Sequence changes in a minibinder against a bacterial ferritin-like domain-containing protein

Target sequence: MKSMEDLFLHGLQDIYMAEKRILQNLPKMAKKVQTSELKQALERHQTETQQQVQRLEEVFKMIGQKPKGIECKAIDGIIGEAQDMMQEIEDEDVRDAAILADAQAVEHYEITRYGTLTAWAKELGHDDAAALLHQTLEEEKRTDEMLSKMAKQKVNKAAA

Starting binder: SILELFVEFLEKWIERIQKRIEEMKANGDNPEHIFLLIEVKDFLEELLEEVREELEIVKRRASQ

Structure prediction before any mutation:
């Protein structure tokens, strides 16, 4: 049985690797996107994610640990499956919808992870770390809200 | 239609994630990763339901 501190550290290492995988994926998605608004949103999110990686490195320092990632099969499964399927999409509108759904799926993963990590940090008395993790959580929620609005607009356009 | 193709994409993606969840369970992979994939699958299922509802509205309008 692992301690709560061990769970927190492993969770940080997991999301650290996931953020790096997300950074590798975002420019690939932005390159394929037809809709300029979505492309700009993905590019803005890339910048935010870079800052979030640096913020995680600060969290590692606060708990006396070296920044280190571990294999994250969950994010690999989300990104890898979507990318494989998108290679076969020829219709540009369907591809944009798929890219948008992939971005939302990643955001839901991040919202869940950062929510748990924030709560664990608070329980462990790492209040400074919890504040940084909460900042990222709120950023991911705002990104998800923006992506959800774009998704509804894309579906409404397709319905017309 | 675009909506029909998007429904098909979501259905196939959900199926692939479910297969990965089953593989990870069989391999004894990290339960936290399995939980996170289940959460993402639940999101995709909600999205799929929303898109299917919009498709049904479009079909009713076309039949009026």
């Amino acid at each position: 049985m692992k301690s709560m501190e061990d769970l927190f550290l492993h969770g940080l290492q997991d999301i650290y690797m996931a953020e790096k995988r997300i950074l590798q994926n975002l420019p690939k998605m932005a390159k394929k996107v037809q809709t300029s608004e979505l492309k700009q949103a993905l590019e803005r999110h890339q910048t935010e994610t870079q800052q979030q990686v640096q913020r995680l490195e600060e969290v590692f320092k606060m708990i006396g640990q070296k920044p280190k990632g571990i294999e994250c099969k969950a994010i690999d499964g989300i990104i890898g499956e979507a990318q494989d399927m998108m290679q076969e999409i020829e219709d540009e509108d369907v591809r944009d919808a798929a890219i948008l759904a992939d971005a939302q799926a990643v955001e839901h993963y991040e919202i869940t992870r950062y929510g748990t990590l924030t709560a664990w940090a608070k329980e462990l008395g790492h209040d400074d770390a919890a504040a940084l993790l909460h900042q990222t959580l709120e950023e991911e929620k705002r990104t998800d809200e923006m992506l959800s609005k774009m998704a509804k607009q894309k579906v409404n356009k397709a319905a017309a | 239609s675009i909506l029909e193709l998007f429904v098909e994409f979501l259905e196939k993606w959900i199926e692939r994630i479910q297969k990965r969840i089953e593989e990870m369970k069989a391999n004894g992979d990290n339960p936290e990763h399995i939980f996170l994939l289940i959460e993402v699958k639940d999101f995709l299922e909600e999205l799929l339901e929303e898109v299917r509802e919009e498709l049904e509205i479009v079909k009713r309008r076309a039949s009026q």

All structures and all shifts in binding described here came from computation, not from measurement.

1. W13I was predicted to be a large loss for binding. Trp13, on the binder's first helix, had lain against the target's Ala82, Met85, Ala101, Asp102 and Ala105, whereas isoleucine reached only Glu81 and Met85. The shorter, branched side chain probably left this broad patch underfilled. The starting design remained the parent sequence.

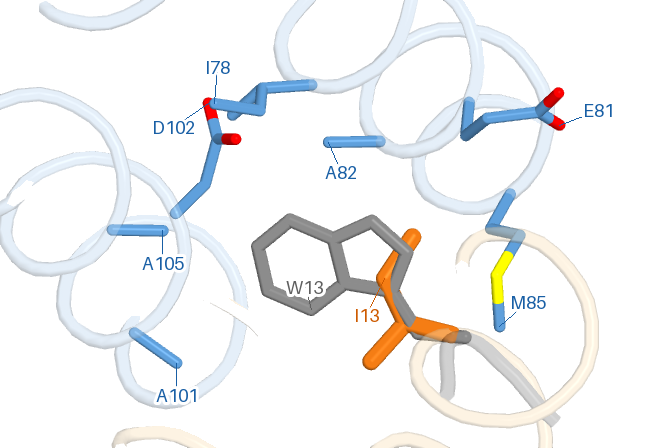
W13I near the target's Met85, Ala101 and Ala105, with the old side chain gray, the new one orange and target residues blue. Here and below, any dashes link polar atoms that lie close in one sampled model; the text follows the consensus of the predictions, so the two can differ.

2. Bearing the L36A substitution, the binder was predicted to bind more strongly. Alanine, on the second helix, kept leucine's contacts with the target's Tyr109, Thr112 and Arg113. Meanwhile the binder's Glu32, Phe35 and Val40 newly met the target's Trp120, Thr112 and His108, respectively. Removing bulk may have let the helix settle closer, and this variant became the parent sequence.

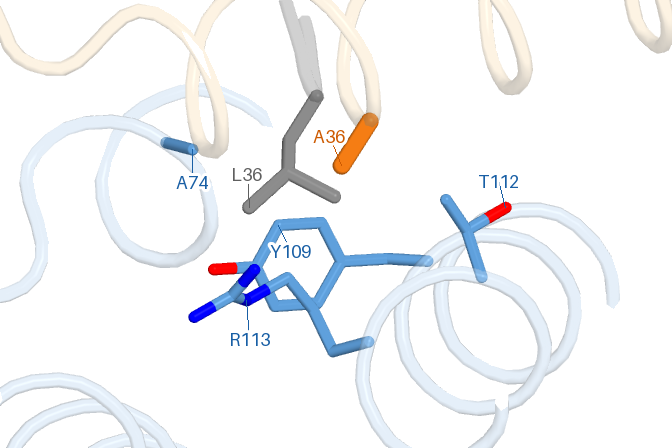
L36A beside the target's Tyr109, Thr112 and Arg113.

3. Next to the new parent sequence, the A36R variant bound worse in the model. Arginine lost touch with the target's Thr112 and put a positive charge near the target's Arg113, while the binder's Glu32, His33 and Phe35 each lost a contact. Crowding and repulsion were both plausible causes. Ala36 stayed.

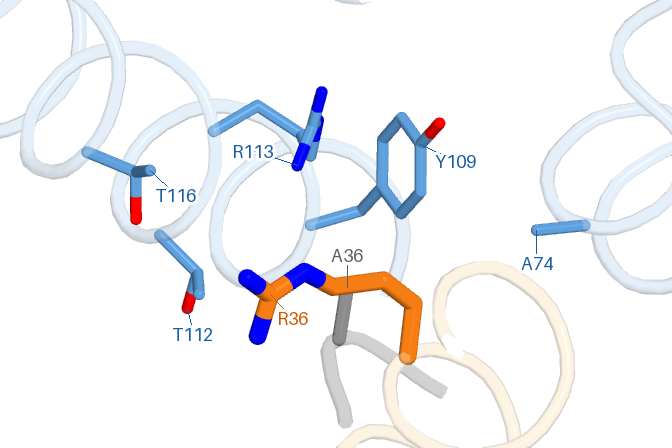
A36R with the target's Tyr109, Thr112 and Arg113.

4. For F43Y, the computed comparison with the parent sequence came out worse. Tyrosine preserved the second-helix phenylalanine's contacts with the target's Gln104, Ala105 and His108, and added a hydrogen bond to Gln104. These contacts did not explain the loss, though taking a hydroxyl out of water can cost more than a new bond returns. Phe43 was kept.

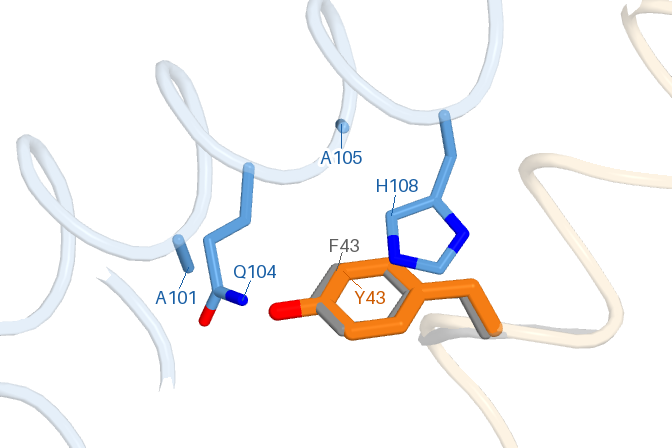
F43Y next to the target's Gln104, Ala105 and His108.

5. As modelled, H33K made little difference to binding. His33, early in the binder's second helix, had hydrogen-bonded to the target's Asp14 and touched Ala74. Lysine formed a salt bridge with Asp14 but let go of Ala74, apparently an even trade. The change was not carried forward.

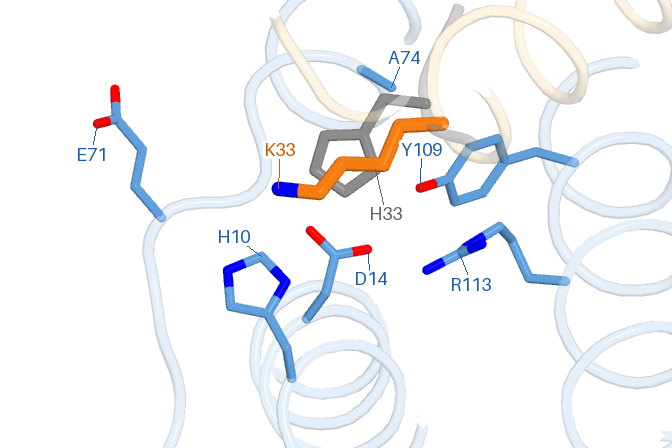
H33K near the target's Asp14 and Ala74.

6. With V40I, the binder was expected to hold the target less strongly. Isoleucine met the same target residues as valine: Ile78, Ala105, His108 and Tyr109. Farther along the second helix, however, the binder's Phe35 and Ala36 lost the target's Thr112, and Ala36 also lost Arg113. One extra carbon in an already filled site may have propped the helix away, so Val40 remained.

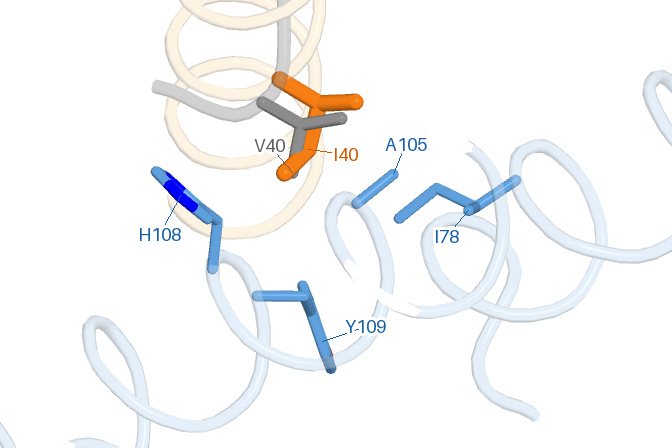
V40I among the target's Ile78, Ala105, His108 and Tyr109.

7. Compared with the parent sequence, the E32W variant was a weaker predicted binder. Glutamate had formed a salt bridge with the target's Arg113 and touched Trp120. Tryptophan spread over Arg113, Thr116 and Trp120, with a backbone hydrogen bond to Arg113, but the binder's Phe35 and Ala36 lost the same contacts as with V40I. The large ring seemed to gain its footing at its neighbors' expense, and it was dropped.

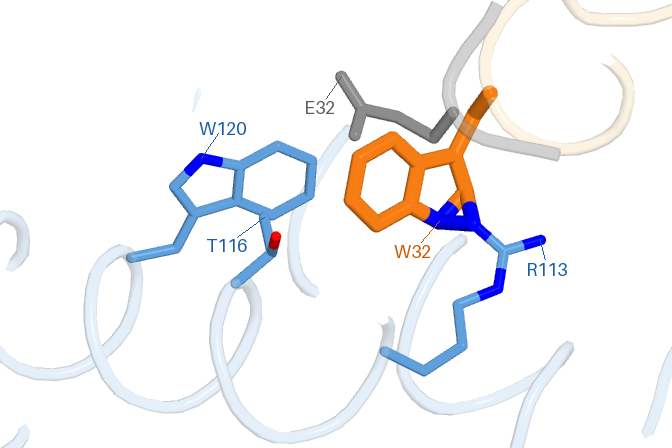
E32W alongside the target's Arg113, Thr116 and Trp120.

8. Setting F9I against the parent sequence gave a worse prediction. Phe9, on the first helix, had covered the target's Met85, Met86, Ile89 and Ala98, of which isoleucine retained only Met85 and Ile89. The binder's Ile2 and Phe6 also lost contacts. This nonpolar patch probably needed the reach of the ring, and Phe9 stayed.

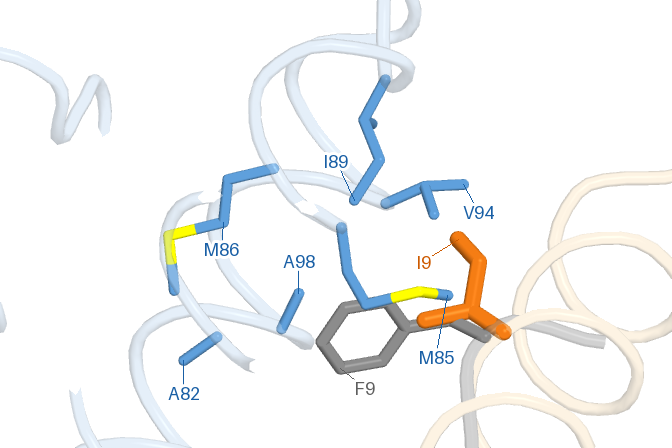
F9I by the target's Met85, Met86, Ile89 and Ala98.

9. I2V was essentially neutral for predicted binding. At the start of the binder's first helix, valine touched the target's Asp93, Val94 and Ala158, just as isoleucine had. The missing carbon apparently contributed little, and the parent sequence was unchanged.

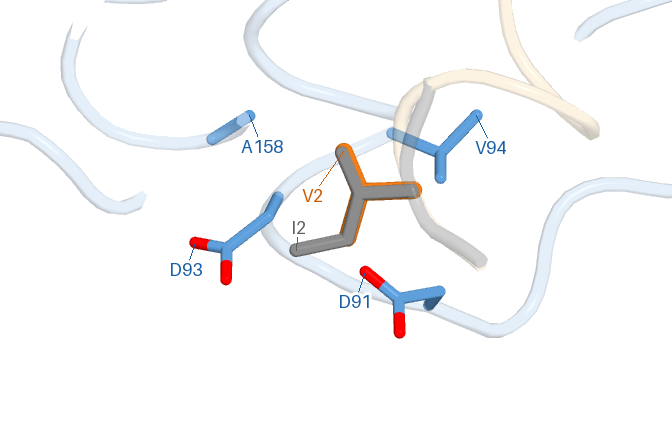
I2V near the target's Asp93, Val94 and Ala158.

10. Carrying R61K, the binder had about the same computed binding strength. Arg61, near the end of the second helix, had hydrogen-bonded to the backbone of the target's Ala159, while lysine found no lasting partner. A bond between two chain ends, probably mobile and exposed to water, may have been worth little. Arg61 was retained.

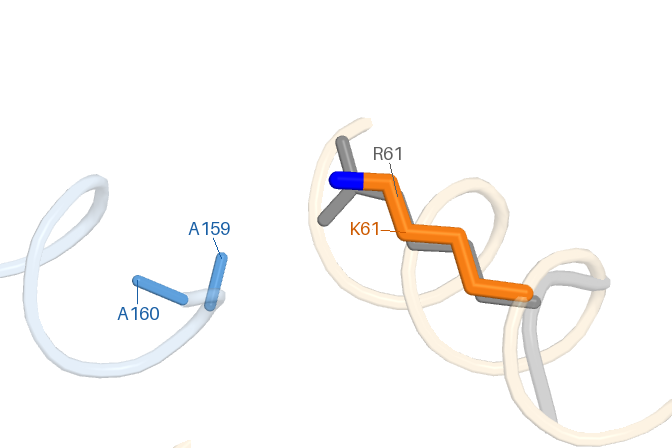
R61K by the target's Ala159 and Ala160.

11. The E32I variant and the parent sequence bound about equally well in the model. Isoleucine gave up the salt bridge to the target's Arg113 but still touched Trp120, and the neighboring contacts survived. This suggested that the trouble with tryptophan had been its size more than the missing charge. Glu32 stayed.

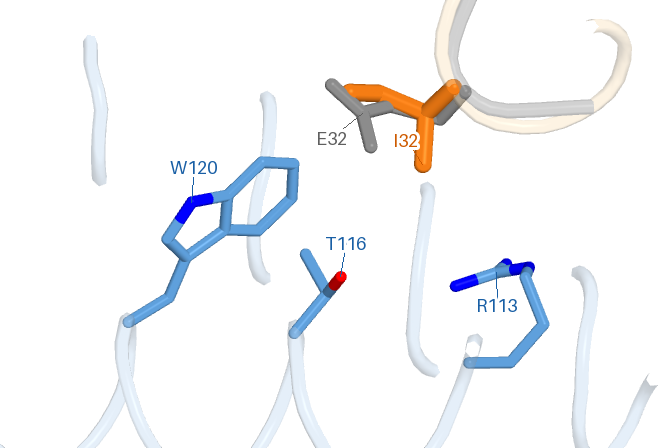
E32I with the target's Arg113 and Trp120.

12. For F6N, predicted binding fell far below that of the parent sequence. Phe6, on the first helix, had rested on the target's Ala97 and Ala101, whereas asparagine only grazed Val94 and Ala97. A short polar amide was probably a poor cover for this surface of small hydrophobic side chains. The change was discarded.

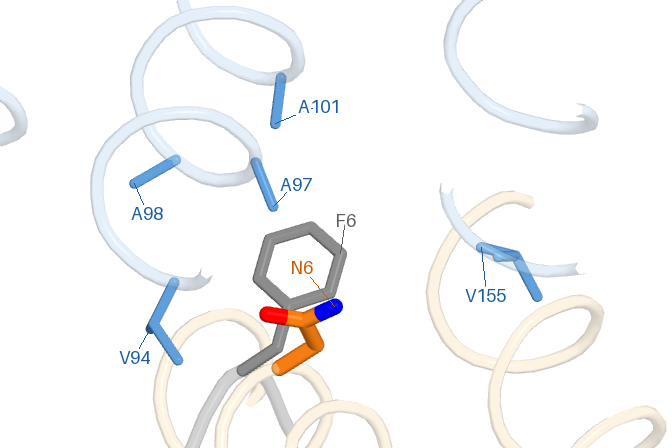
F6N facing the target's Val94, Ala97 and Ala101.

13. By the prediction, W13F was a gain for binding. Phenylalanine held on to the target's Ala82, Met85, Asp102 and Ala105, exchanging Ala101 for Glu81. The binder's Leu3 also gained the target's Val155, and its Ile17 gained Ile78. A single ring seemed to span the patch that isoleucine could not, while seating the first helix better than tryptophan. L36A+W13F became the parent sequence.

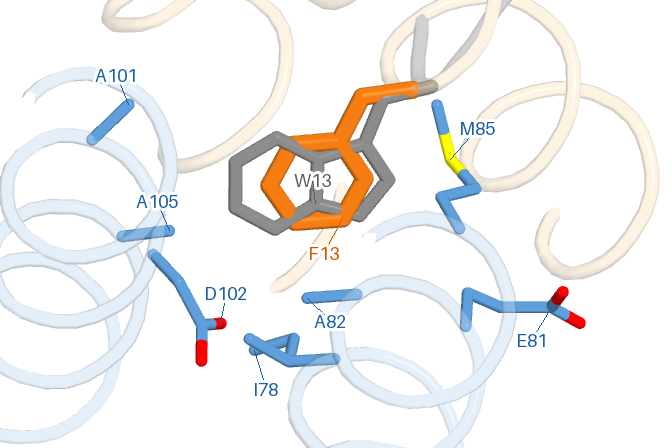
W13F among the target's Glu81, Ala82, Met85, Asp102 and Ala105.

14. With the R16L substitution, the binder's modelled strength was about unchanged. Leucine, on the first helix, still lay against the target's Glu81 and Met85 but could not form arginine's salt bridge to Glu81. Other contacts shifted in both directions. The bridge appeared dispensable, perhaps because the binder's Arg20 could also pair with Glu81. Arg16 remained.

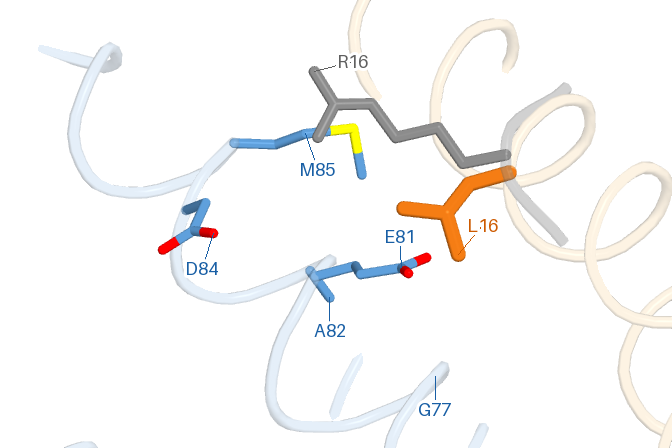
R16L beside the target's Glu81 and Met85.

15. Relative to the parent sequence, the A36L variant, which restored the starting leucine, was predicted to bind worse. Both side chains touched the target's Tyr109, Thr112 and Arg113. Despite some gains elsewhere, the binder's Phe13 lost the target's Ala105 and its Val40 lost His108. This again suggested that bulk here held the surfaces apart, and Ala36 was kept.

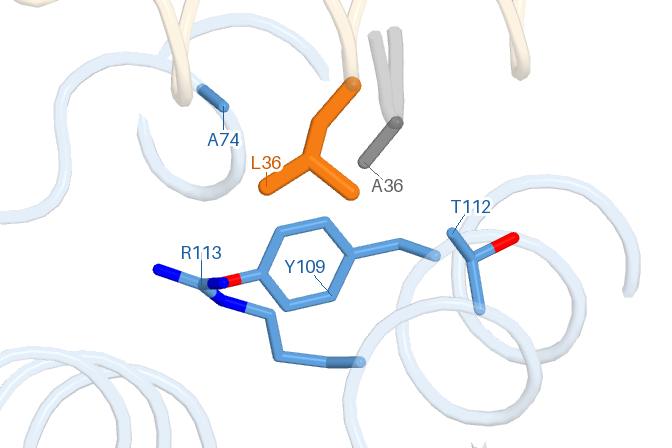
A36L against the target's Tyr109, Thr112 and Arg113.

16. The computed comparison of F6L with the parent sequence showed them roughly equivalent. Phenylalanine had by now been touching the target's Ala97, Ala101 and Val155. Leucine kept only Ala97, though the binder's Leu47 picked up Ala101. Taken with F6N, this implied that a sizeable hydrophobic group mattered more than an aromatic ring. Phe6 stayed.

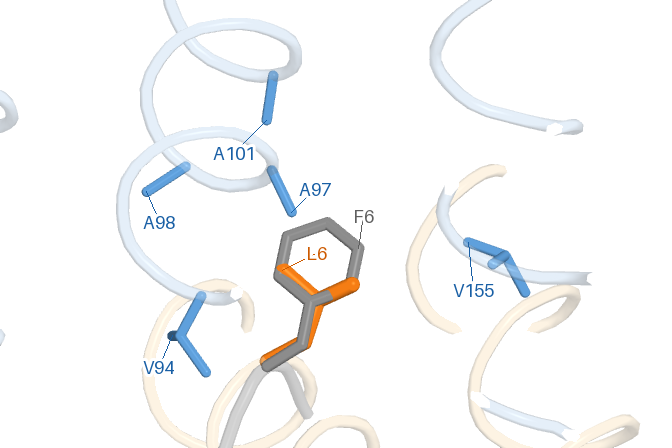
F6L near the target's Ala97, Ala101 and Val155.

17. H33E came out as a gain in predicted binding. Glutamate gave up histidine's hydrogen bond to the target's Asp14 and brought a like charge close to it. However, it touched the target's Cys72 and hydrogen-bonded to the backbone of Lys73 and Ala74, where a loop enters a helix. Backbone NH groups at a helix start are good partners for a carboxylate, which may have outweighed the repulsion and offered something lysine could not. The change was carried forward.

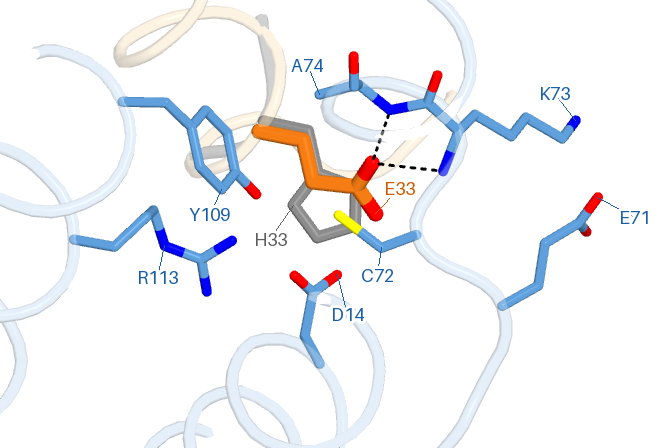
H33E with the target's Asp14, Cys72, Lys73 and Ala74.

The best design overall was W13F+H33E+L36A, predicted to bind far better than the starting design and with a confidently modelled interface.

Final binder: SILELFVEFLEKFIERIQKRIEEMKANGDNPEEIFALIEVKDFLEELLEEVREELEIVKRRASQ

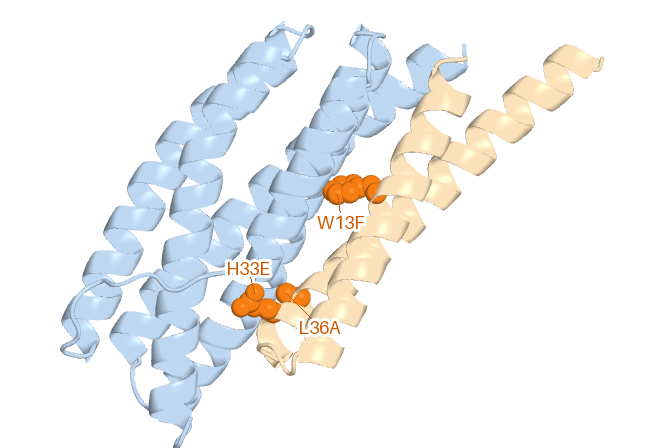
The whole final complex, with the target pale blue, the binder pale orange and the side chains that differ from the start as orange spheres.

For this target, the predictions favored a hydrophobic face on the binder's first helix, carried by positions 6, 9 and 13. Position 6 accepted phenylalanine or leucine over the target's Ala97, but not the small, polar asparagine. Positions 9 and 13, around the target's Met85, preferred aromatic rings to isoleucine, with phenylalanine ahead of tryptophan at 13.

On the binder's second helix, the predictions favored a close fit: alanine at 36 against the target's Tyr109, Thr112 and Arg113, valine at 40, and phenylalanine without a hydroxyl at 43. Added bulk at 32, 36 or 40 was best avoided, as was arginine at 36 beside the target's Arg113.

Among polar contacts, the predictions favored glutamate at binder position 33, bonded to the target's backbone at Lys73 and Ala74. Removing the salt bridge at binder position 16 or 32, or the hydrogen bond at 61, could be tolerated, and adding a salt bridge at 33 brought no clear gain. Side chains that filled their own sites without displacing their neighbors generally fared better than those that simply made more contacts.